A binder for this site on a TIR domain-containing protein from Gammaproteobacteria faces a mixed chemical problem. Nonpolar side chains and backbone groups lie exposed in loops, among helices rich in acidic residues, so hydrophobic surface must be covered without stranding the polar groups beside it. All structures here are modeled, and every effect on binding is a prediction rather than a measurement.

Target sequence: MIEKQSLNLFISYCHADETSKETFEKFLVTLRKNGEIHDWNDRLIDVGDKFDSEIKKNLEESDIVCLLISQDFLNSEYCMNEELFRALNQVENGKSRIVPIILDHCMWLDTEISNYMAIPKDGTPISEFSSENKAWMQVIESIKKVVKKLEKEPLKKKR

Starting minibinder, 94 residues: SLEKAKEDVDEVVDNGIEYLEKSGRPNVEKNKKILEKLREKLKEIISESKNVKEAKKRVNEYLVSKDKDPKYREVAYIIHLIAKYLNAALSAMQ

The two are predicted to dock like this:
């Protein structure tokens, strides 16, 4: 049994939401620097890596899968059929936690994502906040709670 | 550098074509030609950009524009992967 663990976080998002992903990463860097999360590991993919296989590996090695949910995400066969499907399998096997982050009003309640507690609170989209930074602060606070819970109740061992 | 960015385009598109060839998906030759045209356009966008930050923005906008274009439907999976790899590479240069 391994006595030390690093928590790996994977961001699942549609490329149309690249700007939101970059904003989220900025808040994650601050959280990492303050010692609020352990090793943040989105494991940047490299252009020389085998296509698709490195993304799958990073997702399967993650402890926390953050989903940046937008209508573009929901309309994307790649996001829904590859990344979401794989993340749901990891959760069903007790290997990962899913954290849906609702970027804007979209039909996420009509999907399997509705089975999970979404953030910001009650699934209020980031776009509904008068201050975007205030919304991302709520997201970060929720992630801190997930991290603390995982430190107390570690997930199943990765294979 | 913008020259490295164009090299990254070649590598990513080459990997995307290889993925297509091994995928069992239909219309491989037609879709290879679509990806080759995409390669040329991406390099053009990068050459016309003032810096890597502008190149990343314009490259991503171009690739997003293909999400609902029926001409690109059969390669949409590959385009998503190309976008993620290029966004990562261009971000690392900044």
């Amino acid at each position: 049994m391994i006595e030390k663990q690093s928590l790996n976080l994977f961001i699942s998002y549609c490329h149309a939401d690249e700007t939101s992903k970059e904003t989220f990463e900025k808040f994650l860097v601050t959280l990492r620097k303050n010692g609020e999360i352990h090793d943040w590991n989105d494991r940047l993919i490299d252009v020389g890596d085998k296509f698709d296989s490195e993304i799958k590996k990073n997702l399967e090695e993650s402890d926390i899968v953050c989903l940046l949910i937008s209508q573009d995400f929901l309309n994307s066969e790649y996001c829904m059929n590859e990344e979401l499907f794989r993340a749901l399998n990891q959760v069903e096997n007790g290997k990962s936690r899913i954290v849906p982050i609702i970027l804007d009003h979209c039909m996420w309640l009509d999907t399997e994502i509705s089975n999970y507690m979404a953030i910001p609170k009650d699934g209020t989209p980031i776009s509904e906040f008068s201050s975007e930074n205030k919304a991302w602060m709520q997201v970060i606070e929720s992630i801190k709670k997930v991290v603390k819970k995982l430190e107390k109740e570690p997930l199943k061992k990765k294979r | 550098s913008l020259e490295k960015a164009k090299e990254d385009v070649d590598e990513v598109v080459d990997n995307g074509i290889e993925y297509l060839e091994k995928s069992g998906r239909p219309n491989v030759e037609k879709n290879k030609k679509i990806l080759e045209k995409l390669r040329e356009k991406l390099k053009e966008i990068i050459s016309e950009s003032k810096n890597v930050k502008e190149a990343k923005k314009r490259v991503n906008e171009y690739l997003v524009s293909k999400d609902k274009d029926p001409k690109y439907r059969e390669v949409a999976y590959i385009i998503h992967l190309i976008a993620k790899y290029l966004n990562a590479a261009l971000s690392a240069m900044q």

Consider N15H, in binder helix 1. Relative to the starting design, predicted affinity is lowered. Asparagine hydrogen-bonds to the backbone of target V47 and rests against target F51. Histidine touches these residues but forms no such bond, which may account for the loss. The starting design remains the current lead.

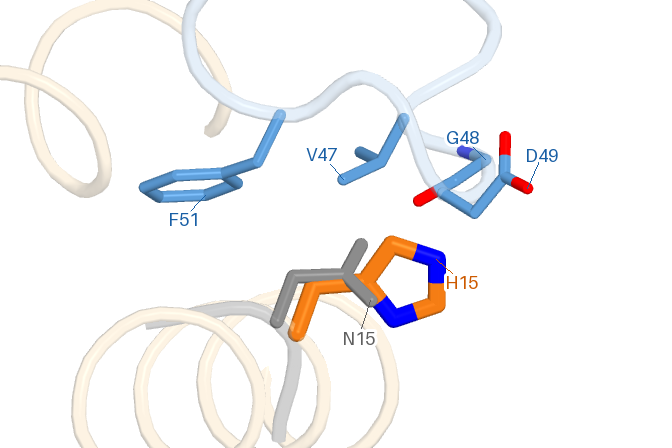
Binder N15H, with the old side chain in gray, the new one in orange, and target V47, G48, D49 and F51 in blue. These views use one predicted model apiece and draw its polar contacts as dashes; the text counts only contacts that most of the models share.

E11K, also in helix 1, is predicted to be roughly affinity-neutral. Glutamate lies against target V47 and G48, whereas lysine retains only V47. Neither forms a salt bridge with the target, suggesting that charge matters little here. The substitution is not kept.

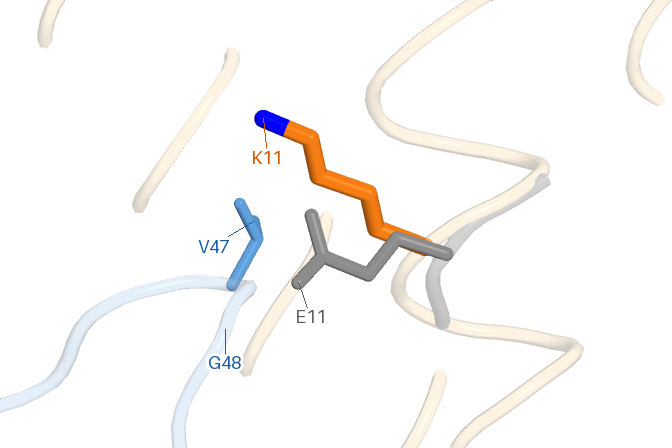
Binder E11K beside target V47 and G48.

Introduced into helix 4, Y77R gives a computed affinity that is severely compromised. Tyrosine contacts target Y78 and E82, but the arginine mutant cannot be placed reliably and is dropped. An aromatic ring may suit this spot better than a flexible cation, despite the acidic residues nearby.

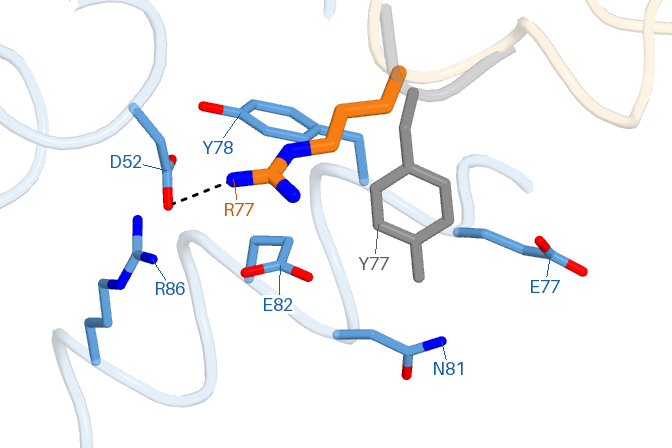
Binder Y77R among target residues including D52, Y78, E82 and R86.

For the loop mutant K68Y, the predicted result is a gain in binding over the current lead. Lysine has no persistent partner on the target, whereas tyrosine hydrogen-bonds to target D72 and N75 and leans on N75. Its rigid ring and hydroxyl probably extend the interface onto this polar patch. Elsewhere, binder Y77 gains a hydrogen bond to target E82. This mutant becomes the current lead.

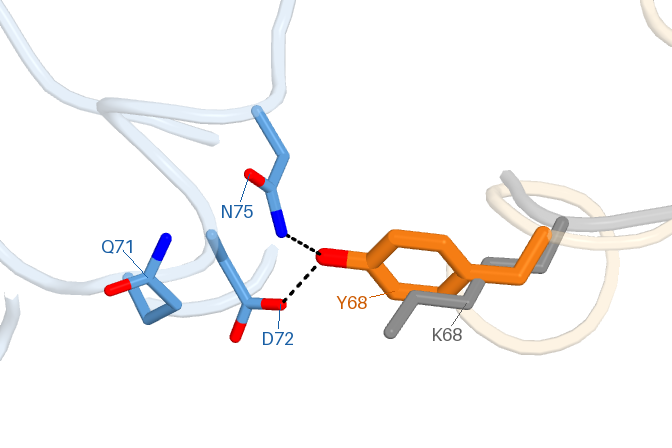
Binder K68Y with target Q71, D72 and N75.

Under Y85H, in helix 4, the interface is expected to become much weaker. Tyrosine nestles among target I45, D46, F51 and I55 and hydrogen-bonds to the backbone of target K50 and D52. Histidine keeps only the contacts with I45 and F51, and is probably too short to fill the space and reach the backbone. Binder Y85 is retained.

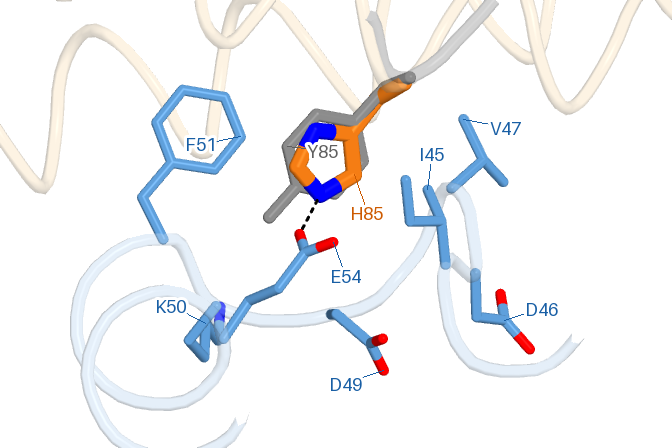
Binder Y85H with target residues including I45, D46, K50 and F51.

With V64R, in helix 3, modeled affinity decreases. Valine sits against target H15 and A16, while arginine touches only A16, and binder N60 loses its hydrogen bond to the backbone of target H15. A compact nonpolar group seems to cover this surface better, and valine stays.

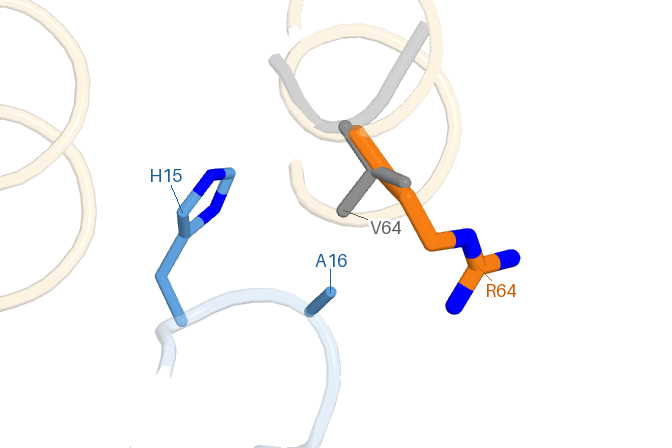
Binder V64R next to target H15 and A16.

Consider A83H, in helix 4. Relative to the current lead, predicted affinity is sharply lowered. The alanine methyl group abuts target H15, and the mutant yields no dependable bound arrangement. A plausible reading is that there is no room for a ring, and the substitution is discarded.

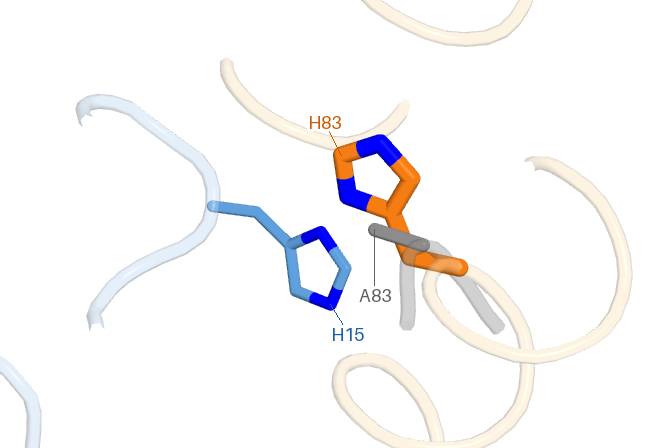
Binder A83H and target H15.

L81F, in the same helix, is computed to be approximately affinity-neutral. Leucine contacts target F51, D52 and Y78; phenylalanine exchanges D52 for target I45. Binder K22 gains a salt bridge to target D52, while binder V12 loses touch with target V47 and F51. These shifts may offset one another, and the lead keeps leucine.

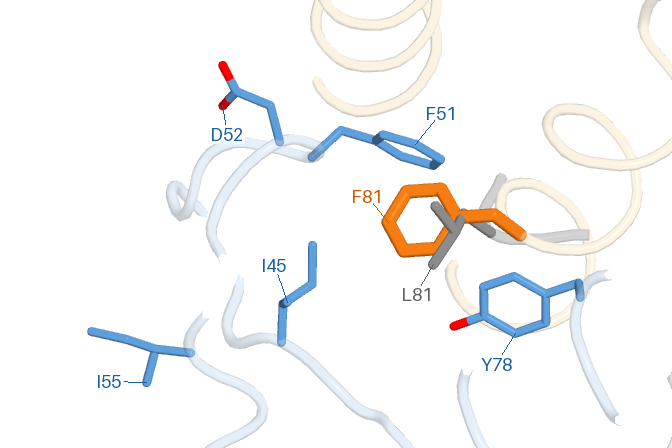
Binder L81F amid target I45, F51, D52, I55 and Y78.

Introduced into helix 4, I78M gives a predicted affinity that is essentially conserved. In the current lead, isoleucine only grazes target F51, and methionine makes no lasting contact. The position appears peripheral, and the substitution is not carried forward.

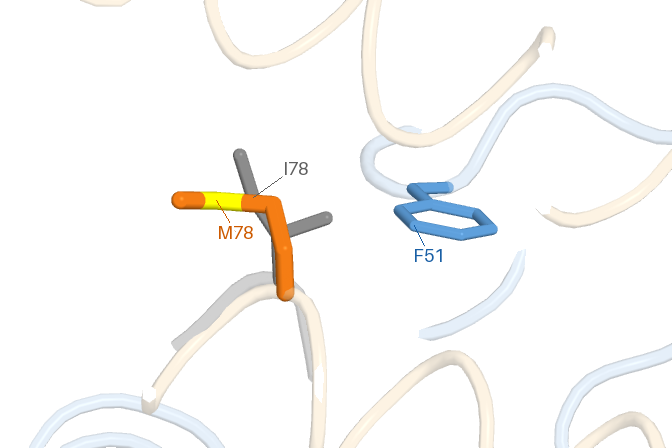
Binder I78M near target F51.

For the helix 4 mutant Y85D, the modeled result is a large loss of binding relative to the current lead. No trustworthy complex emerges to replace the one in which tyrosine engages the target loop around F51. Aspartate, like histidine, lacks the reach and nonpolar area of tyrosine, and its charge may also be repelled by target D46 and D52. The lead is unchanged.

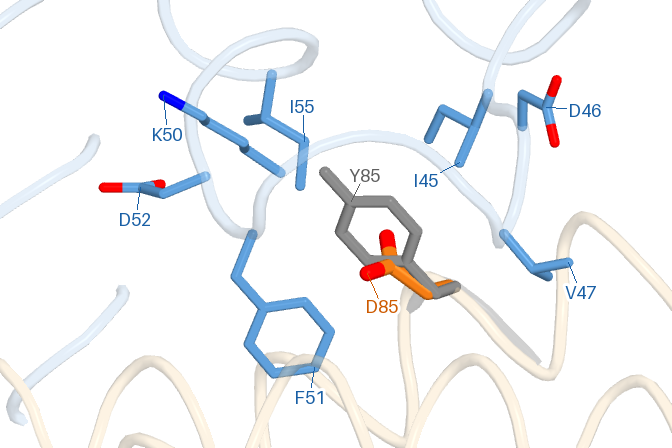
Binder Y85D laid onto the earlier design's pose, with target residues including I45, D46, F51 and D52.

Under V12P, in helix 1, the interface is predicted to become far weaker. Valine meets target V47 and F51, whereas proline only brushes F51. Binder N15 also loses its hydrogen bond to the backbone of target V47, and binder Y19 parts from target F51. Proline lacks an amide hydrogen and probably distorts the helix that presents these residues. The mutant is set aside.

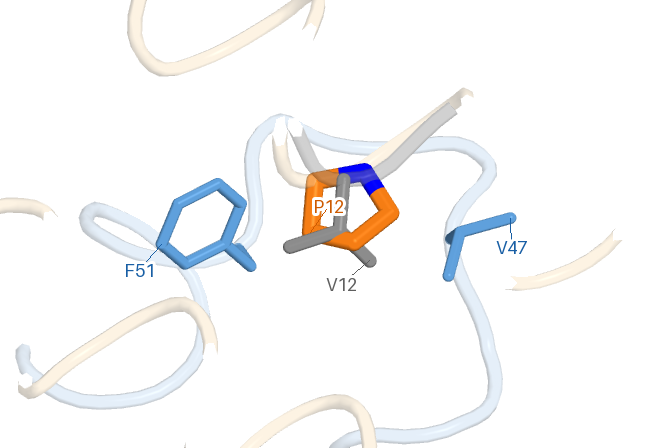
Binder V12P beside target V47 and F51.

With H80Q, in helix 4, affinity for the target is expected to increase. Histidine contacts target H15, S76 and Y78 and hydrogen-bonds to S76. Glutamine lies against target C14, H15 and Y78 and bonds instead to the backbone of H15, which binder N60 relinquishes. The flexible amide may meet that backbone with better geometry. H80Q joins K68Y in the current lead.

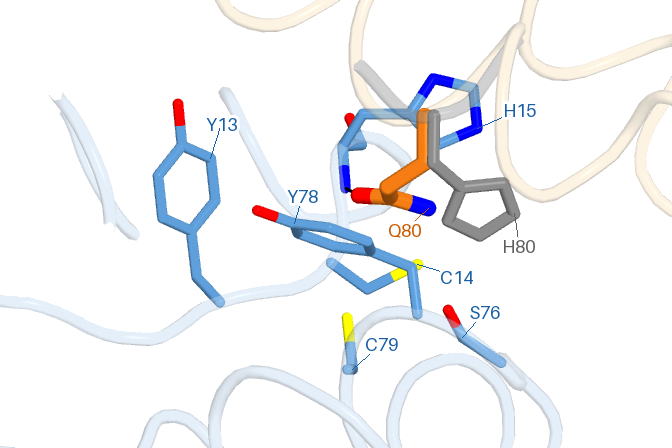
Binder H80Q with target residues including C14, H15, S76 and Y78.

Consider L63R, in helix 3. Relative to the current lead, computed affinity is greatly lowered. Leucine makes only glancing contact with target H15, and the placement of the mutant is uncertain, so the contacts do not explain the loss. Arginine might disturb the binder's own packing. Leucine is kept.

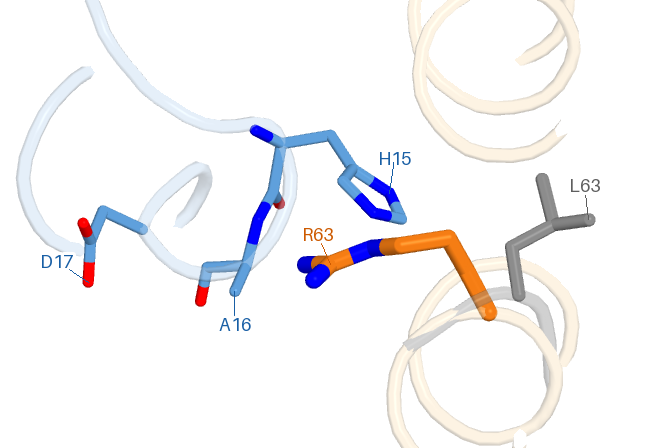
Binder L63R superimposed on the earlier design's pose, near target H15, A16 and D17.

The loop substitution Y68M is predicted to be strongly affinity-reducing. Methionine has no hydroxyl to reproduce the hydrogen bonds to target D72 and N75, and the mutant has no well-defined binding mode. Those bonds are probably only part of the explanation, since the original lysine also lacks them. Tyrosine stays in the lead.

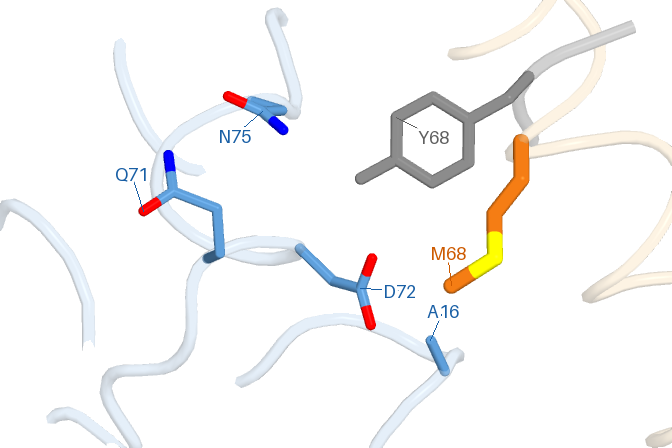
Binder Y68M overlaid on the earlier design's pose, with target A16, Q71, D72 and N75.

Introduced into helix 1, E11L gives a modeled affinity that is about the same. Leucine touches target V47 just as glutamate does. Together with E11K, this suggests that the contact needs only the aliphatic part of a side chain. The substitution is not adopted.

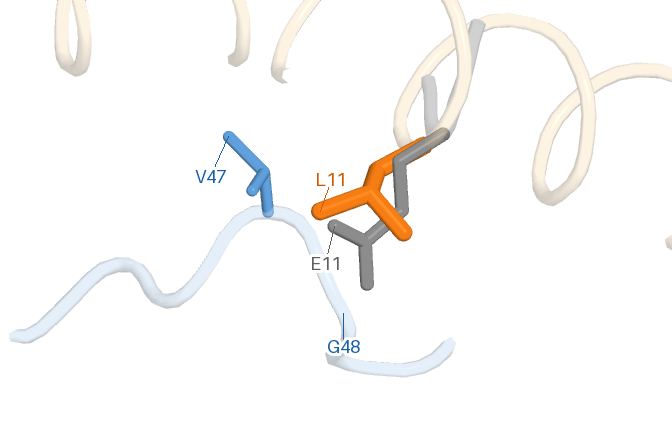
Binder E11L alongside target V47 and G48.

The best design overall carries K68Y and H80Q. It is predicted to bind far better than the starting design, and its interface is modeled with confidence.

Final sequence: SLEKAKEDVDEVVDNGIEYLEKSGRPNVEKNKKILEKLREKLKEIISESKNVKEAKKRVNEYLVSKDYDPKYREVAYIIQLIAKYLNAALSAMQ

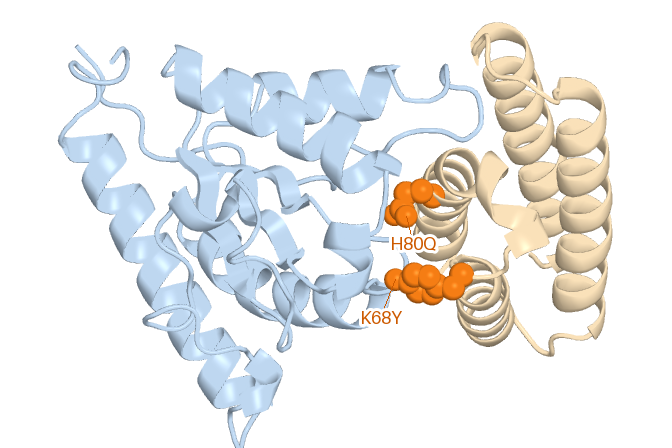
The final complex, with the target in pale blue, the binder in pale orange and the substituted binder side chains Y68 and Q80 as orange spheres.

The predictions favor a binder that combines nonpolar packing with hydrogen bonds to the backbone of the target's loops. Against target I45, V47 and F51, this means tyrosine at binder position 85, asparagine at 15, a helix-compatible hydrophobe such as valine at 12, and leucine or phenylalanine at 81. Around target H15, the preferred binder residues are glutamine at 80, a small side chain at 83 and nonpolar ones at 63 and 64. Tyrosine is favored at binder position 68, where it reaches target D72 and N75, and is preferred to arginine at 77, although binder Y77 has no steady contact in the final model. Binder R25, K56 and K84 pair with target glutamates, but their contributions are untested.

Binder positions 11 and 78 tolerate the substitutions tried, without predicted benefit. The models disfavor shortening binder Y85, enlarging A83, placing proline at 12, giving up the hydrogen bonds of N15 or Y68, and introducing arginine at 63, 64 or 77, however acidic the surrounding target surface.